Researcher: This site on a bacterial cupin domain-containing protein mixes hydrophobic side chains, charged groups and a strand with backbone available for hydrogen bonding. A nanobody has to cover the greasy parts without leaving buried polar groups unpaired.

The target sequence is MKEINSINIMEKFSLFENEWTPHIIGELNEQYVKLCKLKNDFVWHSHENEDELFMVFKGTLLMDFRDGRTVEVKEGEILIVPKGVEHRPHTNGEIVFNLLFEPKISNYSPSAKTLVVTLCQHFKH

The starting nanobody is QVQLVESGGGLVQAGGSLRLSCAASGFTSDEIVVYWYRQAPGKEREWVAAILWIDGSTEYADSVKGRFTISRDNAKNTVYLQMNSLKPEDTAVYYCYVLYIGDYWGQGTQVTVSA

Predicted structure:
Amino acid sequence: MKEINSINIMEKFSLFENEWTPHIIGELNEQYVKLCKLKNDFVWHSHENEDELFMVFKGTLLMDFRDGRTVEVKEGEILIVPKGVEHRPHTNGEIVFNLLFEPKISNYSPSAKTLVVTLCQHFKH
Amino acid sequence: QVQLVESGGGLVQAGGSLRLSCAASGFTSDEIVVYWYRQAPGKEREWVAAILWIDGSTEYADSVKGRFTISRDNAKNTVYLQMNSLKPEDTAVYYCYVLYIGDYWGQGTQVTVSA
Repeated sequence: MKEINSINIMEKFSLFENEWTPHIIGELNEQYVKLCKLKNDFVWHSHENEDELFMVFKGTLLMDFRDGRTVEVKEGEILIVPKGVEHRPHTNGEIVFNLLFEPKISNYSPSAKTLVVTLCQHFKH
Repeated sequence: QVQLVESGGGLVQAGGSLRLSCAASGFTSDEIVVYWYRQAPGKEREWVAAILWIDGSTEYADSVKGRFTISRDNAKNTVYLQMNSLKPEDTAVYYCYVLYIGDYWGQGTQVTVSA
């Protein structure tokens, strides 16, 4: 039988330094639990077929929406962005420790996979 | 299930080159990041380079930028670390590492750079 153990989130954050690179730490119902360190701005994007959960463990995540609002997501808070809603995550120069809960990328169409790969490449370095 | 096997270490003179290999198997996702780490005697393990499997994008520690290149060969399920302009300070055991649900470390390969 597979062992059922807790996952220490901050220990997992200590295992990587890369920014804007999601790292899988668990699976749940055809979805991944991912950790990502965020710094500065990402691009405007949306997810056609899935909702996305953001949960902040360190720092303050800023989420821009096309209606001009910016939502602050503080330590211990979550934000769920519904499918089809365009958003842009960013920070105020600090590194934000963020947990993502989202479907496995292998469940996407080929064109959706291409978009995700392109976005990841644009913000590394 | 997941296996990481490093090879390609050895003794080389300062200014020389060496290519390390990490054969990676048993992954069920292409959303993994493959790292190279190194540990010199008496020092803490340090990150060297990373490659994102799904798109091939790379990242490097400042101490190796411009000298080391991480790459992949999808057909062989292998990640490479090309190390050029080697310095004695690069002497260490080099480890391949993947964080995918659990922590997977290779057994390491020794690189020794003589003056």

How do they meet?

Modeller: All structures and binding outcomes here are computed predictions, not measurements. Numbering runs sequentially along each chain, without an antibody scheme. The binder's CDR3 loop hydrogen-bonds to the backbone of target Ile24 and covers Leu15 and Phe16. CDR1 reaches the target's His23, Tyr32 and Lys34, while CDR2 meets its Asn18, Ile105 and Val117.

Researcher: Is L52I with L99I in the binder a gain-of-affinity change?

Modeller: Yes, predicted affinity improves, and this design becomes the running best. In CDR2, Leu52 only grazes the target, whereas Ile52 rests against its Thr21. In CDR3, Ile99 covers target Leu15, Phe16 and His23, as leucine does. Branching nearer the backbone may fit these surfaces better, though neither mutation can be credited alone.

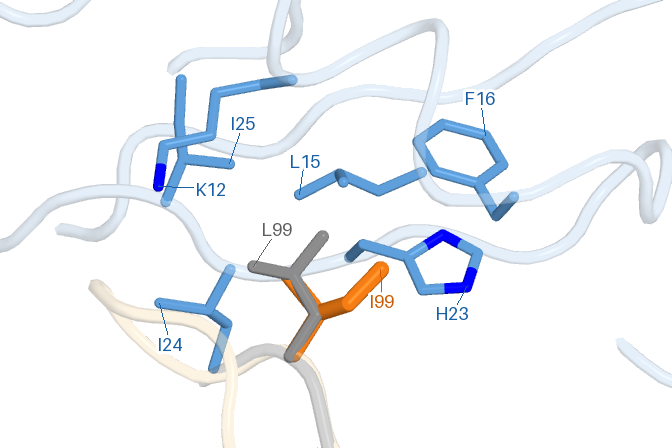
L99I beside target Leu15, Phe16 and His23, with the old side chain gray, the new one orange and target residues blue. The close-ups each come from a single predicted structure, whose polar contacts are dashed; the discussion ignores those that don't recur across predictions.

Researcher: Is I99L with I101Y, both in CDR3, likely to harm binding?

Modeller: Yes, it is predicted to be very harmful. Leu99 trades target Leu15 for Lys12 and Ile25. Tyr101 keeps the backbone pairing with target Ile24 and hydrogen-bonds to Glu27, but loses isoleucine's backbone bond to Lys12. Contacts appear elsewhere too, yet CDR1 loses its hydrogen bonds to target Tyr32 and Ile105, suggesting that the binder shifts unfavorably.

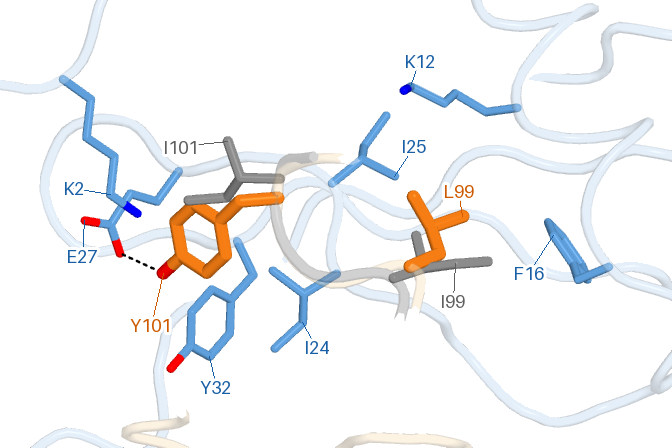
I101Y and I99L near target Lys12, Phe16, Ile24, Ile25 and Glu27.

Researcher: Would you classify E31D with Y100M as affinity-enhancing, affinity-reducing or neutral?

Modeller: Strongly affinity-reducing in the prediction, with no reliable bound arrangement. In the running best, Glu31 of CDR1 forms a salt bridge with target Lys34 and a hydrogen bond to the Ile105 backbone, while Tyr100 of CDR3 lies against target Ile24. Aspartate keeps the charge but may lack the reach, and methionine gives up the flat ring.

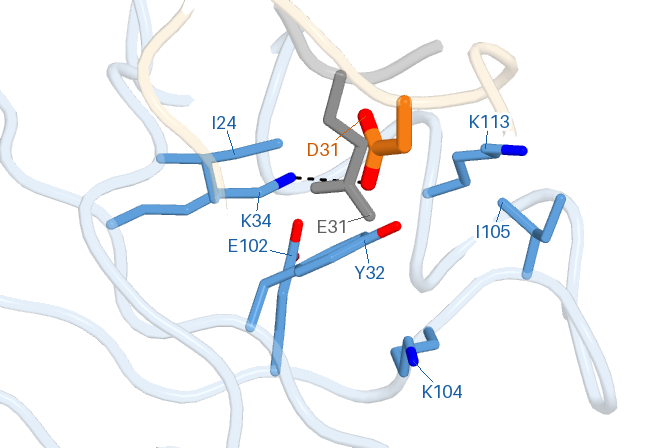
E31D near target Tyr32, Lys34 and Ile105.

Researcher: Describe the change in predicted affinity from Y35D with D55G.

Modeller: It falls sharply, and the binder's placement becomes uncertain. Tyr35 in CDR1 covers target Asn18 and His23, hydrogen-bonding to the latter, and Asp55 in CDR2 touches target Val117 and Gln121. Aspartate at 35 might bury an unpaired charge, while glycine removes the side chain at 55 and may loosen the loop.

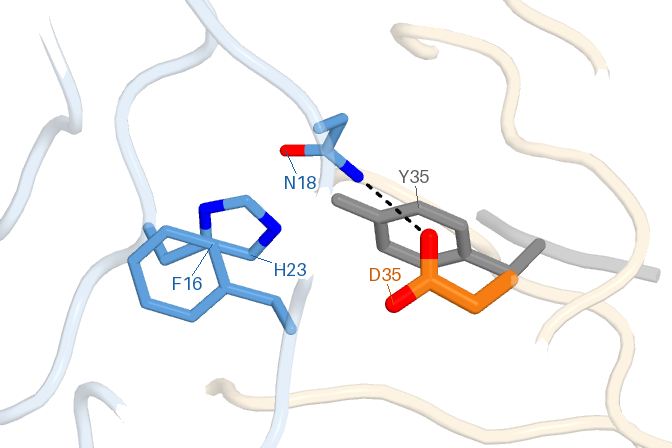
Y35D beside target Phe16, Asn18 and His23.

Researcher: Does Y97E with I99V, both in CDR3, bring a gain in affinity?

Modeller: No, predicted affinity drops steeply, and no dependable complex emerges. Valine is a carbon smaller than Ile99 and may underfill the space by target Leu15, Phe16 and His23. Tyr97 only brushes that leucine, but glutamate would put a charge near it.

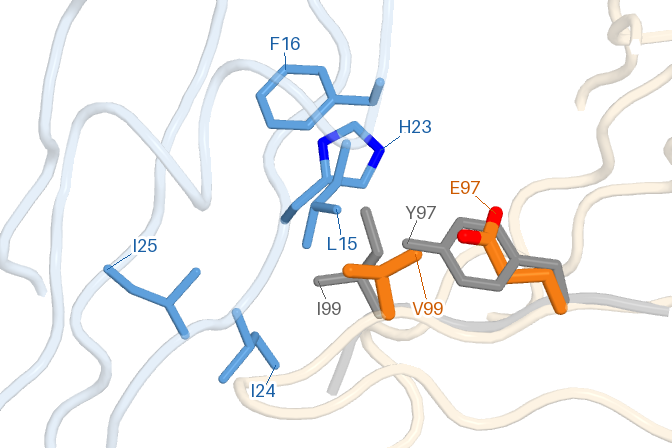
I99V and Y97E laid onto the earlier design's pose, near target Leu15, Phe16 and His23.

Researcher: Is T28M with E31S, both in CDR1, likely to be harmful?

Modeller: Yes, much weaker binding is expected, and the new contacts are uncertain. Thr28 has only a glancing contact with target Tyr32. Serine at 31 is short and neutral, so losing the salt bridge to target Lys34 is a plausible cause, although the methionine may contribute.

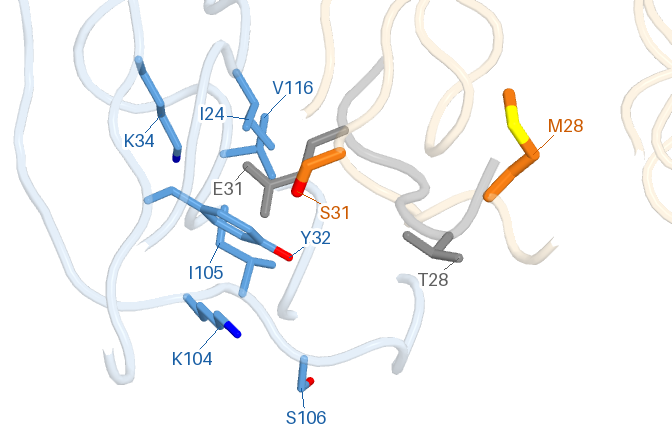
E31S and T28M near target Tyr32, Lys34 and Ile105.

Researcher: How would you classify I52A with I99L?

Modeller: As markedly affinity-reducing in the model, which finds no convincing placement. Alanine at 52 probably cannot reach target Thr21 as isoleucine does, and leucine at 99 changes the shape presented to target Leu15 and Phe16. The starting design docks with Leu99, so leucine is not by itself incompatible with this site.

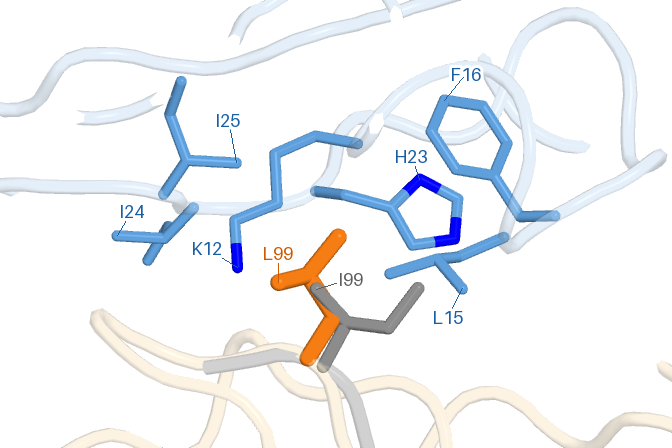
I99L beside target Leu15, Phe16 and His23.

Researcher: What happens to predicted affinity when I54A accompanies I99L?

Modeller: It falls a long way, leaving the bound structure unresolved. Ile54 in CDR2 makes a hydrophobic contact with target Ile105, which alanine would probably give up. Every design that restores Leu99 so far fares badly, but each carries another mutation, so the costs cannot be separated.

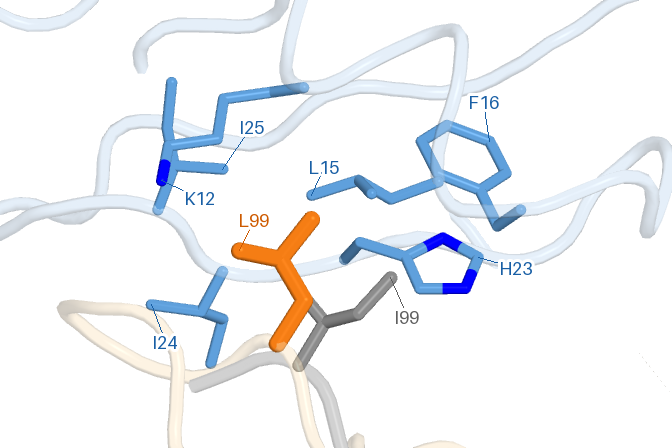
I99L among target Lys12, Leu15, Phe16 and His23.

Researcher: Is E31I with I101M a gain-of-affinity change?

Modeller: No, it greatly reduces predicted affinity, and no trustworthy interface remains. Isoleucine at 31 cannot replace glutamate's charge pairing with target Lys34. Binder Ile101 sits against target Ile25 while its backbone bonds to Lys12 and Ile24. Methionine has the same backbone groups, but may hold that extended shape less well.

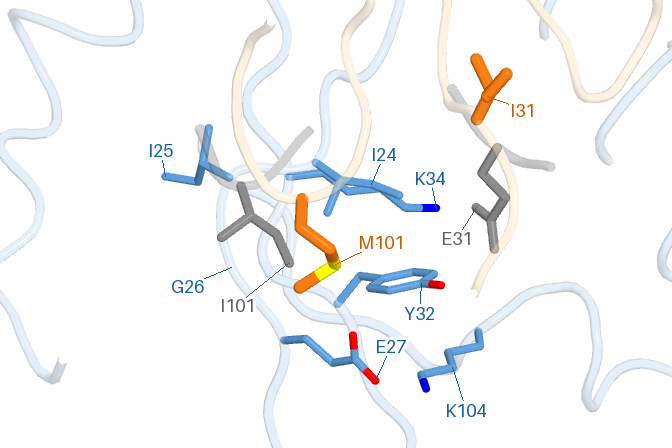
I101M and E31I laid onto the earlier design's pose, near target Ile24, Ile25, Tyr32 and Lys34.

Researcher: Is Y35L with I99T likely to hurt binding?

Modeller: Yes, the predicted loss is large, with no settled docking. Binder Tyr35 and Ile99 both lean on target His23. Leucine cannot supply tyrosine's hydrogen bond, and threonine would bring a hydroxyl to the greasy surface of target Leu15 and Phe16. Either could be costly.

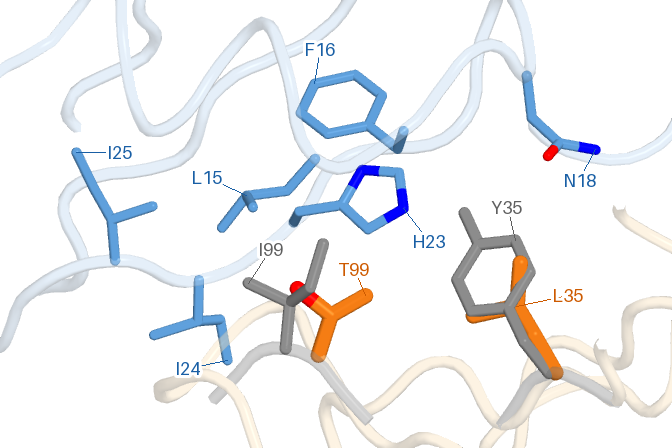
I99T and Y35L laid onto the earlier design's pose, near target Leu15, Phe16, Asn18 and His23.

Researcher: Classify Y35L paired with D103E.

Modeller: Strongly affinity-reducing, by prediction, and the binder cannot be placed reliably. Leucine again removes a polar group beside target Asn18 and His23. Asp103 in CDR3 touches target Leu15, and glutamate keeps its charge while adding length. Suspicion falls on the recurring Y35L, though neither design isolates it.

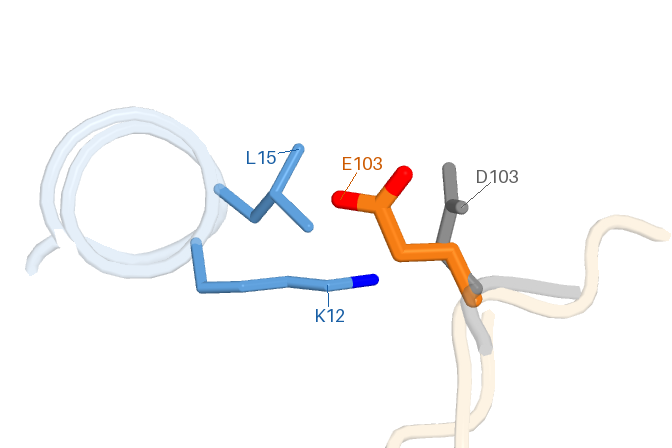
D103E laid onto the earlier design's pose, beside target Lys12 and Leu15.

Researcher: Describe the predicted effect of Y35R with Y100N.

Modeller: Predicted affinity falls heavily, and the bound geometry is unclear. The binder loses the rings that cover target Asn18 and His23 from position 35 and target Ile24 from position 100. Arginine can donate hydrogen bonds, but its length and charge may fit poorly, and asparagine offers little hydrophobic surface.

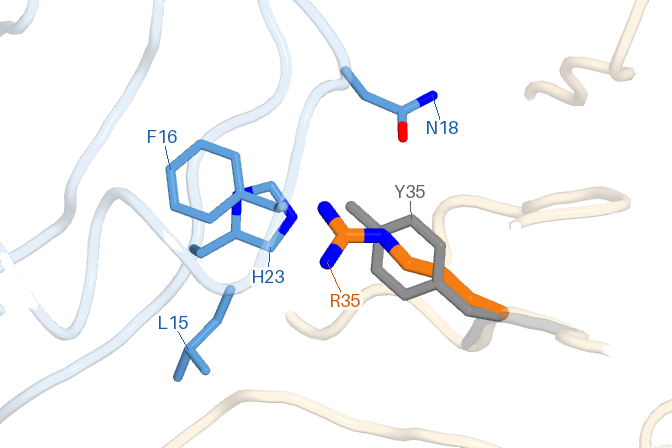
Y35R laid onto the earlier design's pose, near target Phe16, Asn18 and His23.

Researcher: Does S29I with T58G gain affinity?

Modeller: No, modelled affinity is far lower, without a credible complex. Ser29 in CDR1 hydrogen-bonds to target Tyr32, which an isoleucine side chain cannot do. Thr58 in CDR2 hardly reaches target Lys124, so any cost of glycine there may come from a more flexible backbone.

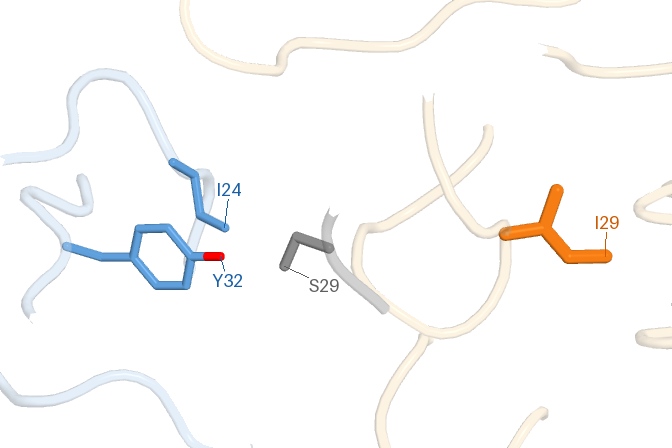
S29I laid onto the earlier design's pose, beside target Ile24 and Tyr32.

Researcher: Is E31Y with S57Q likely to be harmful?

Modeller: Yes, severely so in the prediction, and the new contacts cannot be assigned. Tyrosine at 31 puts a bulky neutral ring where glutamate pairs with target Lys34. Ser57 in CDR2 touches target Gln121, and glutamine would need more room. Aspartate, serine, isoleucine and tyrosine at 31 all appear in much poorer designs, suggesting that both charge and length matter.

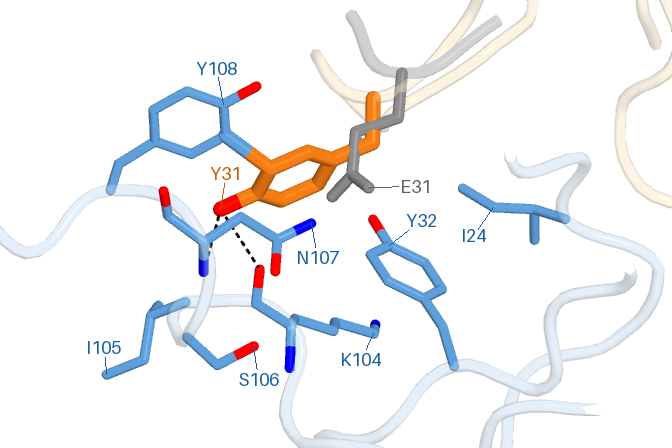
E31Y near target Tyr32, Lys104 and Ile105.

Researcher: Is S57A with Y100T enhancing, reducing or neutral?

Modeller: It is predicted to reduce affinity greatly, with the binder's position left in doubt. Alanine at 57 removes a hydroxyl near target Gln121, and threonine at 100 probably covers target Ile24 less well than tyrosine. Together with the methionine and asparagine designs, this hints that the ring is valuable.

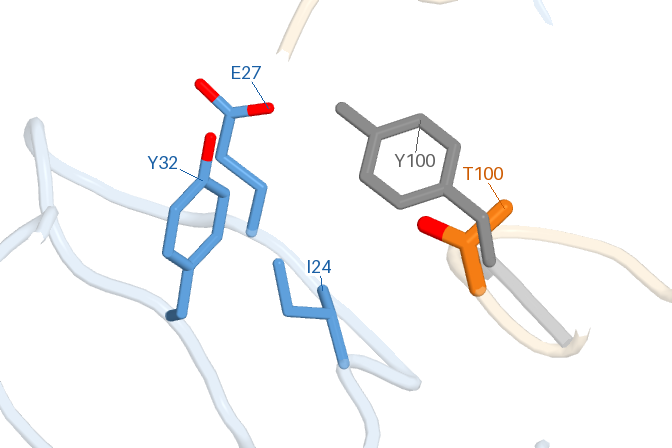
Y100T near target Ile24, Glu27 and Tyr32.

Researcher: How does predicted affinity change with Y35Q and A50H?

Modeller: It rises, and these mutations join Ile52 and Ile99 in the running best. Gln35 gives up tyrosine's contacts with target His23 and hydrogen-bonds to Asn18. In CDR2, Ala50 scarcely reaches target Asn18, whereas His50 nestles against Asn18 and Thr21 and hydrogen-bonds to both. Binder Trp47 and Glu59 lose their contacts with that asparagine. The new pair seems to suit this polar loop better, so tyrosine at 35 is replaceable, at least by glutamine alongside His50.

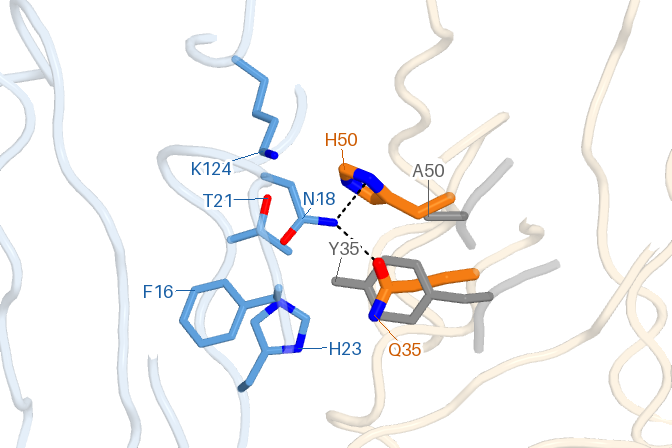
Y35Q and A50H near target Asn18, Thr21 and His23.

Researcher: Is Y97E with I101L a gain-of-affinity change on that design?

Modeller: No, predicted affinity drops far below the running best, and no clear binding mode emerges. Binder Tyr97 now hydrogen-bonds to the backbone of target Leu15, a bond glutamate may not reproduce. Leucine at 101 moves the side-chain branch beside target Ile25 and could disturb the backbone pairing with Ile24.

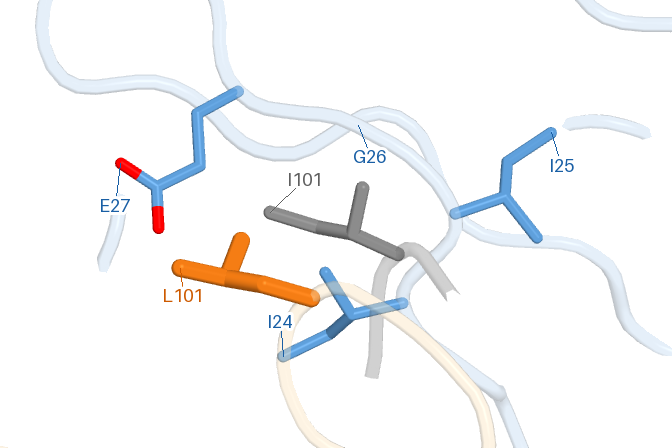
I101L laid onto the earlier design's pose, beside target Ile24, Ile25, Gly26 and Glu27.

Researcher: Is D55M with G102D likely to harm binding?

Modeller: No, it is predicted to be beneficial, and both mutations are kept. Asp55 lies against target Val117, Cys120 and Gln121, with a backbone hydrogen bond to the last. Met55 gives up Gln121 and covers Val116, Val117 and Cys120, a nonpolar helical patch that plausibly prefers an uncharged partner. In CDR3, Gly102 merely skims target Lys12, whereas Asp102 forms a salt bridge with it. Binder Ile101 loses contact with target Glu27. Either mutation, or both, could supply the gain.

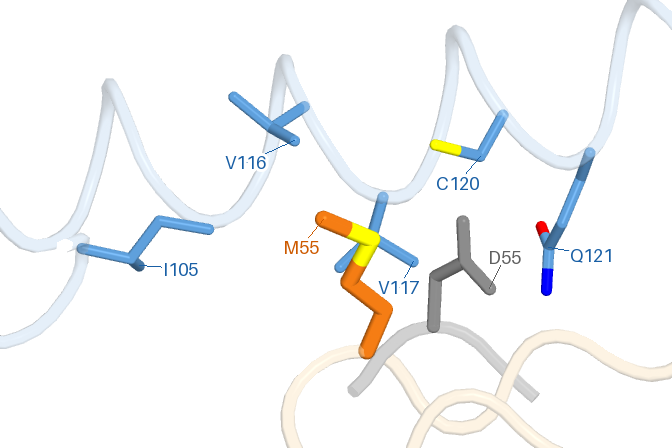
D55M near target Val116, Val117, Cys120 and Gln121.

Researcher: Which design is best overall?

Modeller: The one carrying Y35Q, A50H, L52I, D55M, L99I and G102D. It is predicted to bind far better than the start, with moderate confidence in its interface.

Its sequence is QVQLVESGGGLVQAGGSLRLSCAASGFTSDEIVVQWYRQAPGKEREWVAHIIWIMGSTEYADSVKGRFTISRDNAKNTVYLQMNSLKPEDTAVYYCYVIYIDDYWGQGTQVTVSA

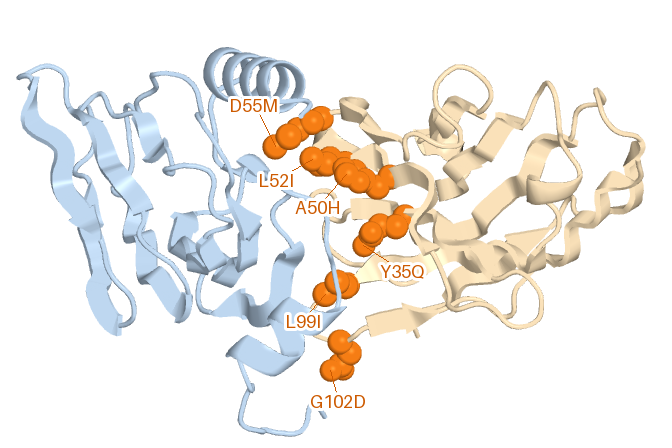
The whole final complex, with the target pale blue, the binder pale orange and side chains that differ from the start as orange spheres.

Researcher: What does this target want from a binder?

Modeller: In CDR3, the predictions favor isoleucine at 99 against target Leu15, Phe16 and His23, and isoleucine at 101 with its backbone paired to target Ile24. Around them they favor tyrosines at 97 and 100, and aspartate at 102 facing target Lys12.

In the other loops, they favor a small hydrogen-bonding serine at 29 for target Tyr32 and a full-length glutamate at 31 for target Lys34. Glutamine at 35 with histidine at 50 supplies polar partners for target Asn18 and Thr21. Hydrophobic side chains at 52, 54 and 55 cover, respectively, the target's Thr21, Ile105 and the helix around Val117.

The predictions argue against shortening or neutralizing binder Glu31, trimming the hydrophobic contacts, removing the ring at 100, or putting a charge at 35 or 97. Because the mutations come in pairs, each single-position preference remains an inference.